Q: What is the target?

A: A DUF1653 domain-containing protein from Peptostreptococcaceae, possibly just one domain of it. The site is a helical stretch near its C-terminus. Every structure and binding effect here is computed, and none is measured.

Q: The target sequence is: MLNKLAQNQFVKITKPHKDYVEYGIVTKTNHDENEYEILYMGFLNQNGEFLSYPTEVQRLLERLKITDGIFEEVKEAKIRRKMNKWMDENFDKVVREFH

The starting binder, a nanobody numbered sequentially along its chain, is: QVQLVESGGGLVQAGDSLRLSCAASGRGFSTYKMGWFRQALGKEREFVAVIKAFSLSTYYTDSVKGRFTISRDNAKNTVYLQMNSLKPEDTAVYYCARHALGGGNNYNRPSAYDYWGQGTQVTVSS

The predicted pose of the binder on its target:
Amino acid sequence: MLNKLAQNQFVKITKPHKDYVEYGIVTKTNHDENEYEILYMGFLNQNGEFLSYPTEVQRLLERLKITDGIFEEVKEAKIRRKMNKWMDENFDKVVREFH
Amino acid sequence: QVQLVESGGGLVQAGDSLRLSCAASGRGFSTYKMGWFRQALGKEREFVAVIKAFSLSTYYTDSVKGRFTISRDNAKNTVYLQMNSLKPEDTAVYYCARHALGGGNNYNRPSAYDYWGQGTQVTVSS
């Protein structure tokens, strides 16, 4: 299996042609298609501050092949704290995306 | 059905410590904020402490800050209340409660909680 990430894992996403890194959570894995479904949360600004996107679920979901970018576990404690705070604030809005 | 079962209450002397436990059944424990409330004889149920689901941030009523610590163990579906430097004024039935999804920032109001334990008595003698 080539997938490195599991459902409910925080993920750092780097895509070609983007000069900033996005952060989100894996809501679904499809091992047969080598595909993730990602719920985006936000990105880091120039000062290293985490800025969240407006919570509009339809705009924040995307299905990506593992070849569409670089997908990495979020290891940075400061960023993980911000992402957990996002989850506390938004889980009731997005709970249906977590089966 | 979700069941919440508190344990660890008892009779102690002022200055003693107790640790309360709340075992939760049911799905999704790790996604819910969990709280402790208490009710002294003849008084309304009052907020004691809450722990958030994802950040694990904690909040306390002023009278217990520095003395009580709420924590959780998601692998055991359990929330704890460590109570140090107990005072006679802490005498009450202590209730574990699960915060409802969609309850907003109302963590200090009983109406924001959808399931409650039956309570455990803590009595602090002078």

How do they meet?

A: In the binder's CDR2, F54 lies against target N84, M87, D88 and F91, and S55 touches N84. The backbones of A53, F54 and S55 hydrogen-bond to D88, as does the S55 side chain. Binder T31 in CDR1 and L101 in CDR3 both rest on F91. This design is our first reference, the best so far.

Q: All mutations are in the binder. If F54→Y and L101→Q are the only differences, does binding stay the same?

A: No, predicted binding falls sharply, and the variant has no reliable placement. Both mutations add polarity beside target F91, which may suit its ring poorly.

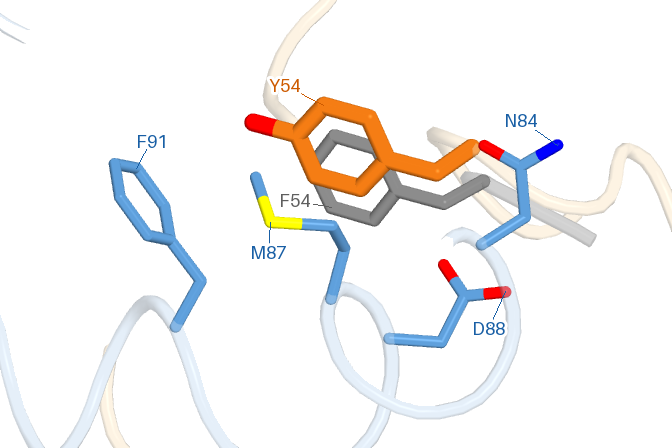
F54→Y by target N84, M87, D88 and F91, with the old side chain gray, the new orange and target residues blue. In every panel, a dashed line is a polar contact in that particular model; only those that persist from model to model count as bonds in the text.

Q: Would a variant with F54→R and S55→V be preferred over the reference?

A: No, the reference is predicted to bind far better. The variant's position is uncertain, but arginine puts charge where a ring meets target M87 and F91, and valine lacks the hydroxyl that bonds to D88.

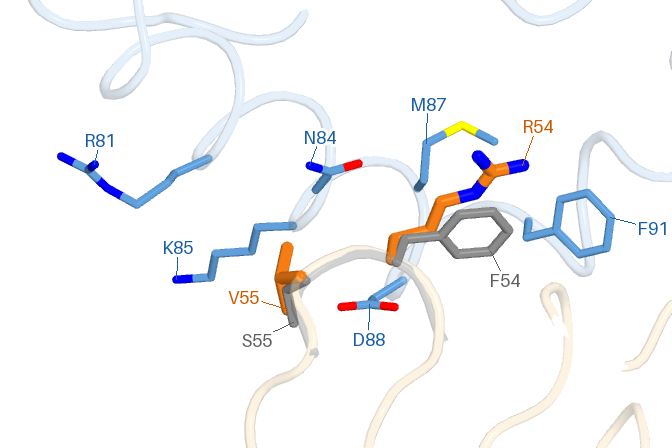
F54→R and S55→V laid onto the earlier pose, near target N84, M87, D88 and F91.

Q: What happens to binding with T31→M and F54→I?

A: It probably deteriorates greatly, with no dependable pose. Both new residues are hydrophobic, so greasiness alone seems insufficient around target F91. The flat ring of F54 may matter.

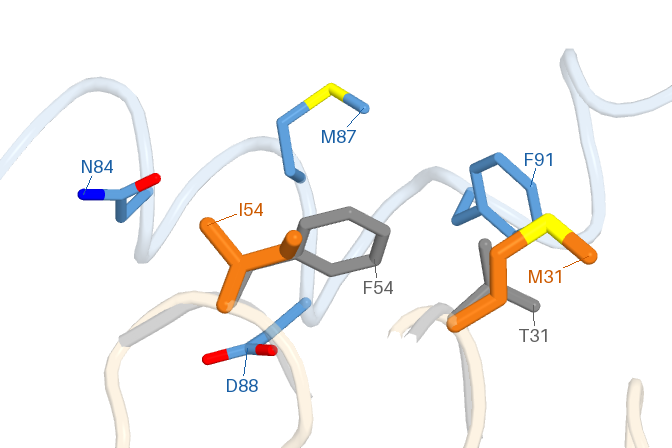
T31→M and F54→I laid onto the earlier pose, near target M87, D88 and F91.

Q: Do T31→V and A53→L improve affinity?

A: No, predicted affinity drops steeply, and the binder cannot be placed with confidence. Valine removes a hydroxyl near target F91, while leucine might crowd the backbone's approach to D88. Either could be responsible.

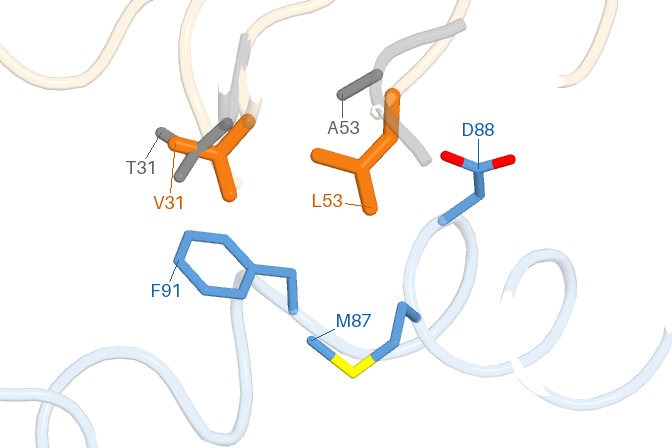
T31→V and A53→L laid onto the earlier pose, near target M87, D88 and F91.

Q: Could K52→L and N105→D cost the binder some grip?

A: No, the modelled grip tightens, and this becomes the reference. In CDR2, K52 only grazes target D88, whereas leucine sits against it, perhaps fitting more snugly despite giving up a complementary charge. Position 105 in CDR3 makes no lasting contact either way, though an indirect contribution is possible.

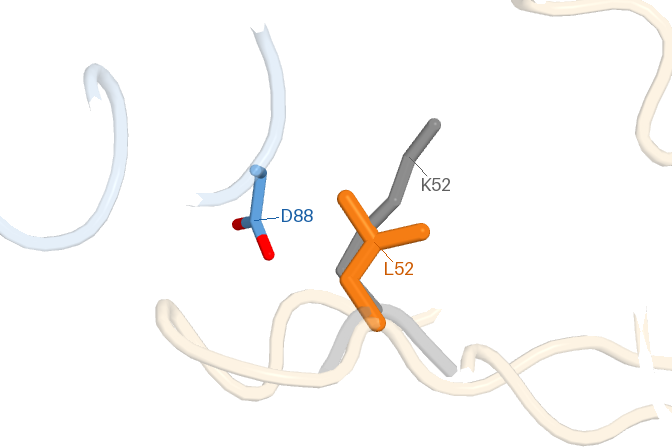
K52→L beside target D88.

Q: Are L52→I and G102→T likely to hurt the interaction?

A: Yes, they likely hurt it badly, leaving no trustworthy pose. Isoleucine branches closer to the backbone than the leucine lying against target D88. Threonine adds bulk and stiffness where CDR3's glycine just brushes D92.

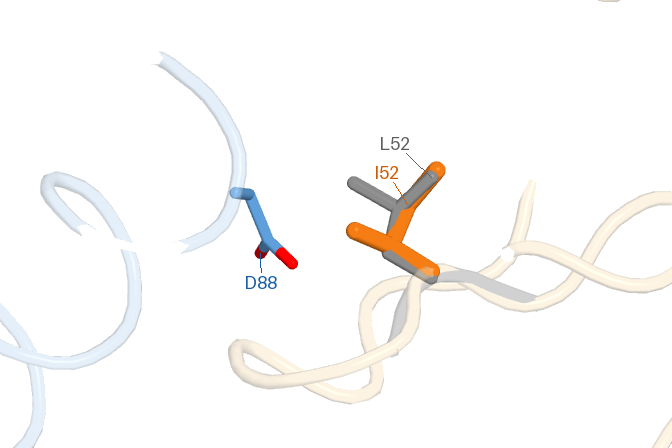
L52→I laid onto the earlier pose, beside target D88.

Q: With T31→K and L52→F as the only changes, does binding hold?

A: No, it is predicted to decrease. K31 still meets target F91 and F52 still meets D88, but binder A53 loses its backbone hydrogen bond to D88. The larger side chains may shift the loops.

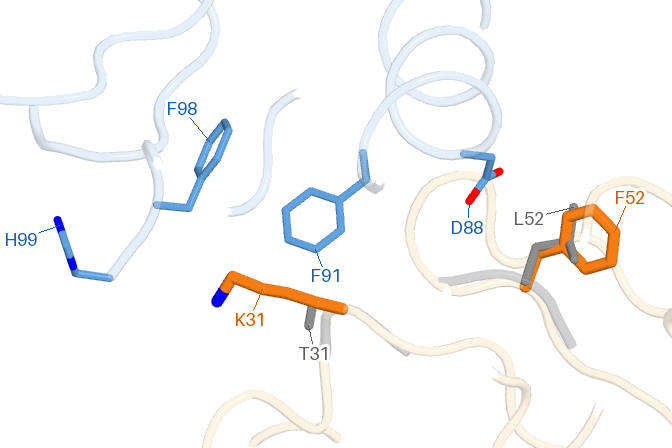
T31→K and L52→F with target D88, F91, F98 and H99.

Q: Would L52→Y with S55→K be preferred for engaging the target?

A: No, the reference is expected to bind much better, and the variant finds no convincing placement. Lysine might seem a match for target D88, but it removes serine's short hydrogen bond, while tyrosine adds bulk by the same aspartate.

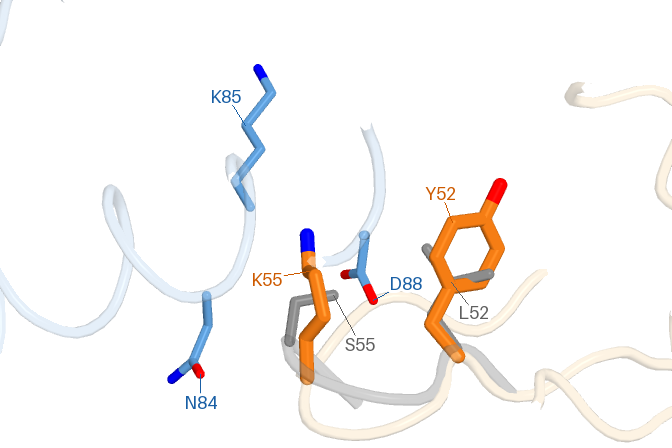
L52→Y and S55→K laid onto the earlier pose, near target N84, K85 and D88.

Q: How does binding respond to L52→R and F54→Y?

A: It probably deteriorates severely, and the pose is unresolved. Offering target D88 a positive charge does not rescue this pair. Tyrosine at 54 features in a second large loss, though again with a partner mutation.

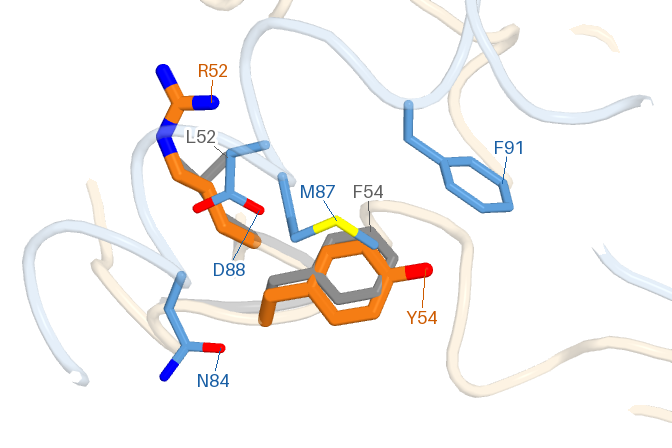
L52→R and F54→Y laid onto the earlier pose, near target N84, M87, D88 and F91.

Q: Is affinity higher with L52→F and F54→M?

A: No, computed affinity is far lower, with no credible pose. F52 keeps a pose when paired with K31, so suspicion falls on flexible methionine replacing the ring against target M87 and F91.

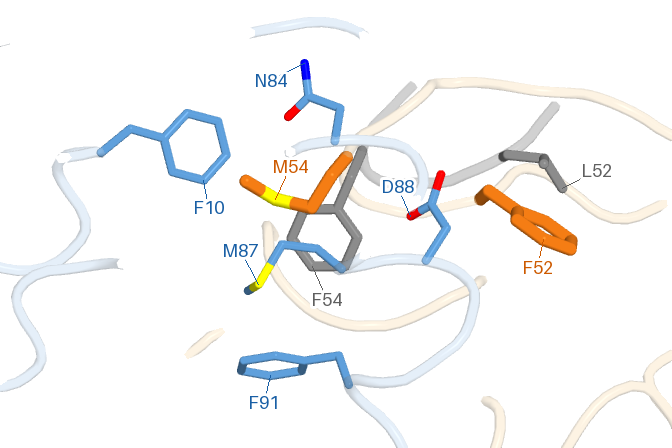
L52→F and F54→M with target N84, M87, D88 and F91.

Q: Could S55→V and L101→M loosen the grip?

A: Yes, the predicted grip loosens greatly, and the placement is unreliable. Valine again removes the side-chain bond to target D88, a plausible cause, although methionine also alters the contact with F91.

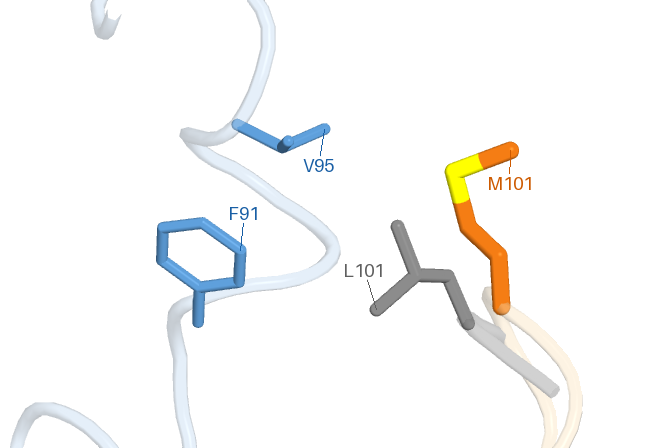
L101→M laid onto the earlier pose, near target F91 and V95.

Q: Is the interaction likely to suffer from T31→D and L101→P?

A: Yes, it likely suffers heavily, with no clear pose. Both original residues lean on target F91. Aspartate brings charge to that ring, and proline may distort CDR3.

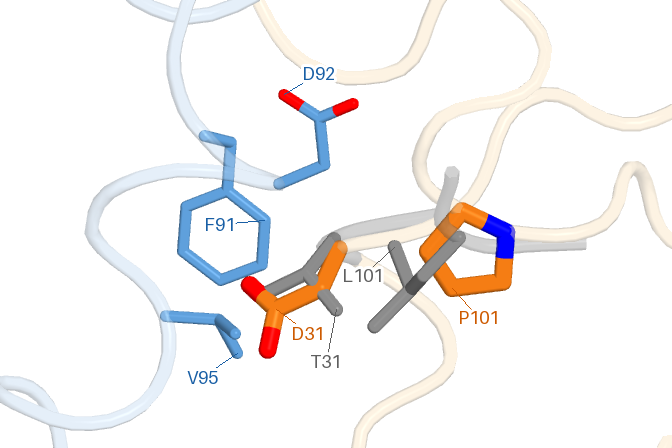
T31→D and L101→P laid onto the earlier pose, near target F91, D92 and V95.

Q: If only L52→F and F54→L differ, is binding unchanged?

A: No, modelled binding decreases dramatically, and the binder's position is in doubt. Like isoleucine and methionine, leucine may be unable to reproduce the ring's broad contact from target N84 to F91.

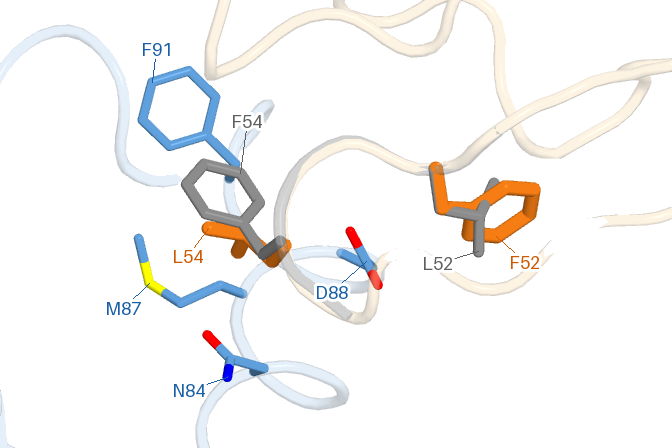
L52→F and F54→L laid onto the earlier pose, near target N84, M87, D88 and F91.

Q: Would the L52→F and L101→F variant be the better choice?

A: No, the reference is predicted to bind better. F52 stays against target D88, F101 reaches D92 as well as F91, and binder K33 gains a hydrogen bond to the D88 backbone. These added contacts do not explain the decline.

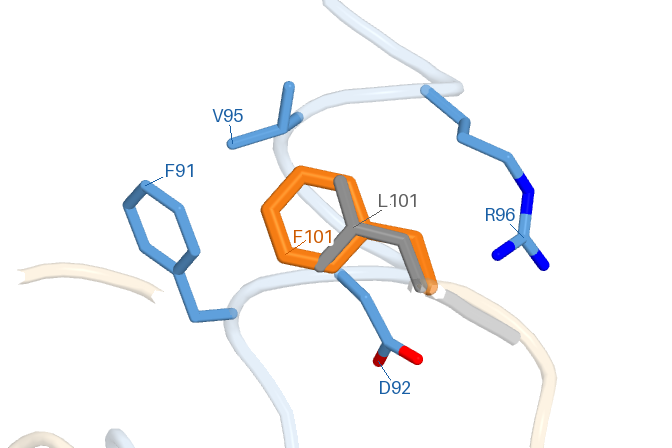
L101→F with target F91, D92, V95 and R96.

Q: What do L52→F and A53→P do to binding?

A: It probably stays level, so the reference is kept. F52 maintains contact with target D88. Proline has no backbone NH to donate and only skims D88, so that bond seems dispensable here, perhaps offset by a stiffer loop.

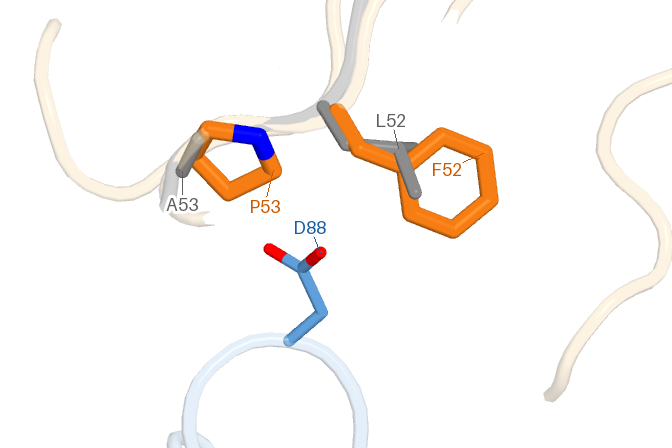
L52→F and A53→P beside target D88.

Q: Does affinity improve with L52→K and A53→E?

A: No, predicted affinity plunges, and no firm pose emerges. Lysine undoes the leucine contact with target D88, but the starting design holds a pose with it. That points toward glutamate, which D88 and nearby E89 may repel.

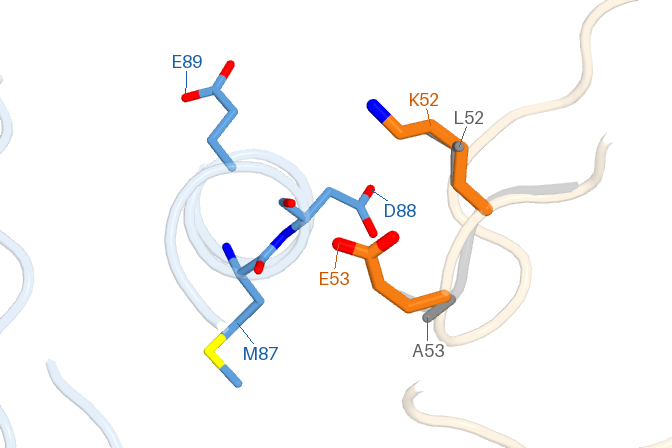
L52→K and A53→E laid onto the earlier pose, near target M87, D88 and E89.

Q: Could G28→D and L101→I weaken the binder's hold?

A: No, the predicted hold tightens greatly, making this the reference. In CDR1, G28 has no stable contact, whereas D28 hydrogen-bonds to target H99. I101 trades leucine's contact with F91 for D92 and R96. Binder T31 gains backbone and side-chain hydrogen bonds to R96 and also touches H99. The wider footprint plausibly explains the gain, though neither mutation can take sole credit.

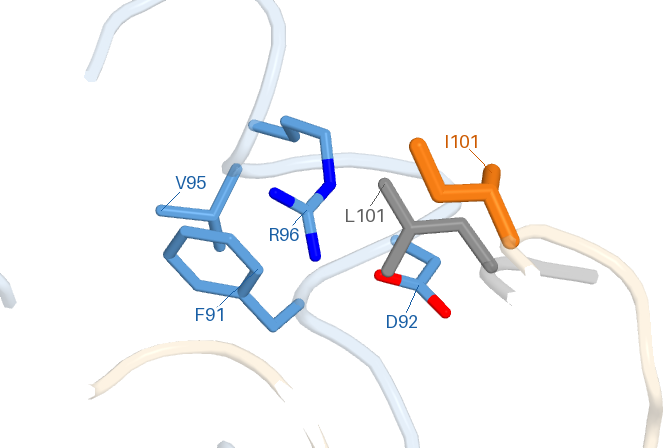
L101→I with target F91, D92, V95 and R96.

Q: Which design is best overall?

A: The one from that last step, carrying G28→D, K52→L, L101→I and N105→D. It is predicted to bind far better than the start, with moderate confidence in its interface.

Its sequence is: QVQLVESGGGLVQAGDSLRLSCAASGRDFSTYKMGWFRQALGKEREFVAVILAFSLSTYYTDSVKGRFTISRDNAKNTVYLQMNSLKPEDTAVYYCARHAIGGGDNYNRPSAYDYWGQGTQVTVSS

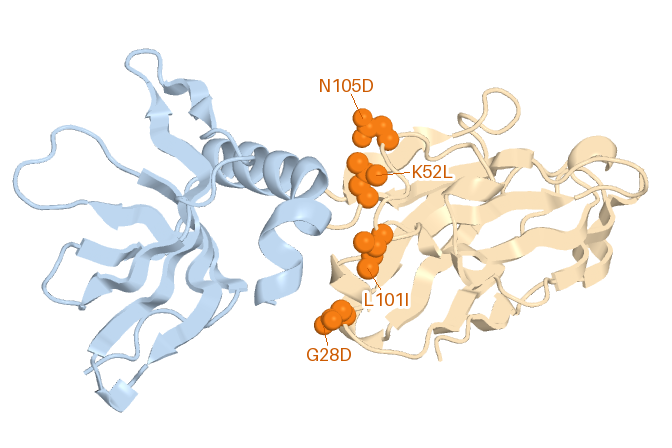
The final complex, with the target pale blue, the binder pale orange and the changed side chains as orange spheres.

Q: What does this target want from a binder?

A: The predictions favor a CDR2 wrapped around target D88: leucine against it at 52, a compact residue at 53, and serine's hydroxyl at 55, backed by main-chain hydrogen bonds and one from binder K33. Phenylalanine at 54 covers target N84, M87 and F91, and every variant replacing it fares far worse.

Toward the target's C-terminus, they favor aspartate at 28 for H99, threonine at 31 for F91, R96 and H99, tyrosine at 32 bonding to R96, and isoleucine at 101 against D92 and R96.

They disfavor losing the ring at 54 or adding a hydroxyl to it, replacing serine at 55, and putting leucine or an acid at 53. Because the mutations come in pairs, each of these single-position preferences remains an inference.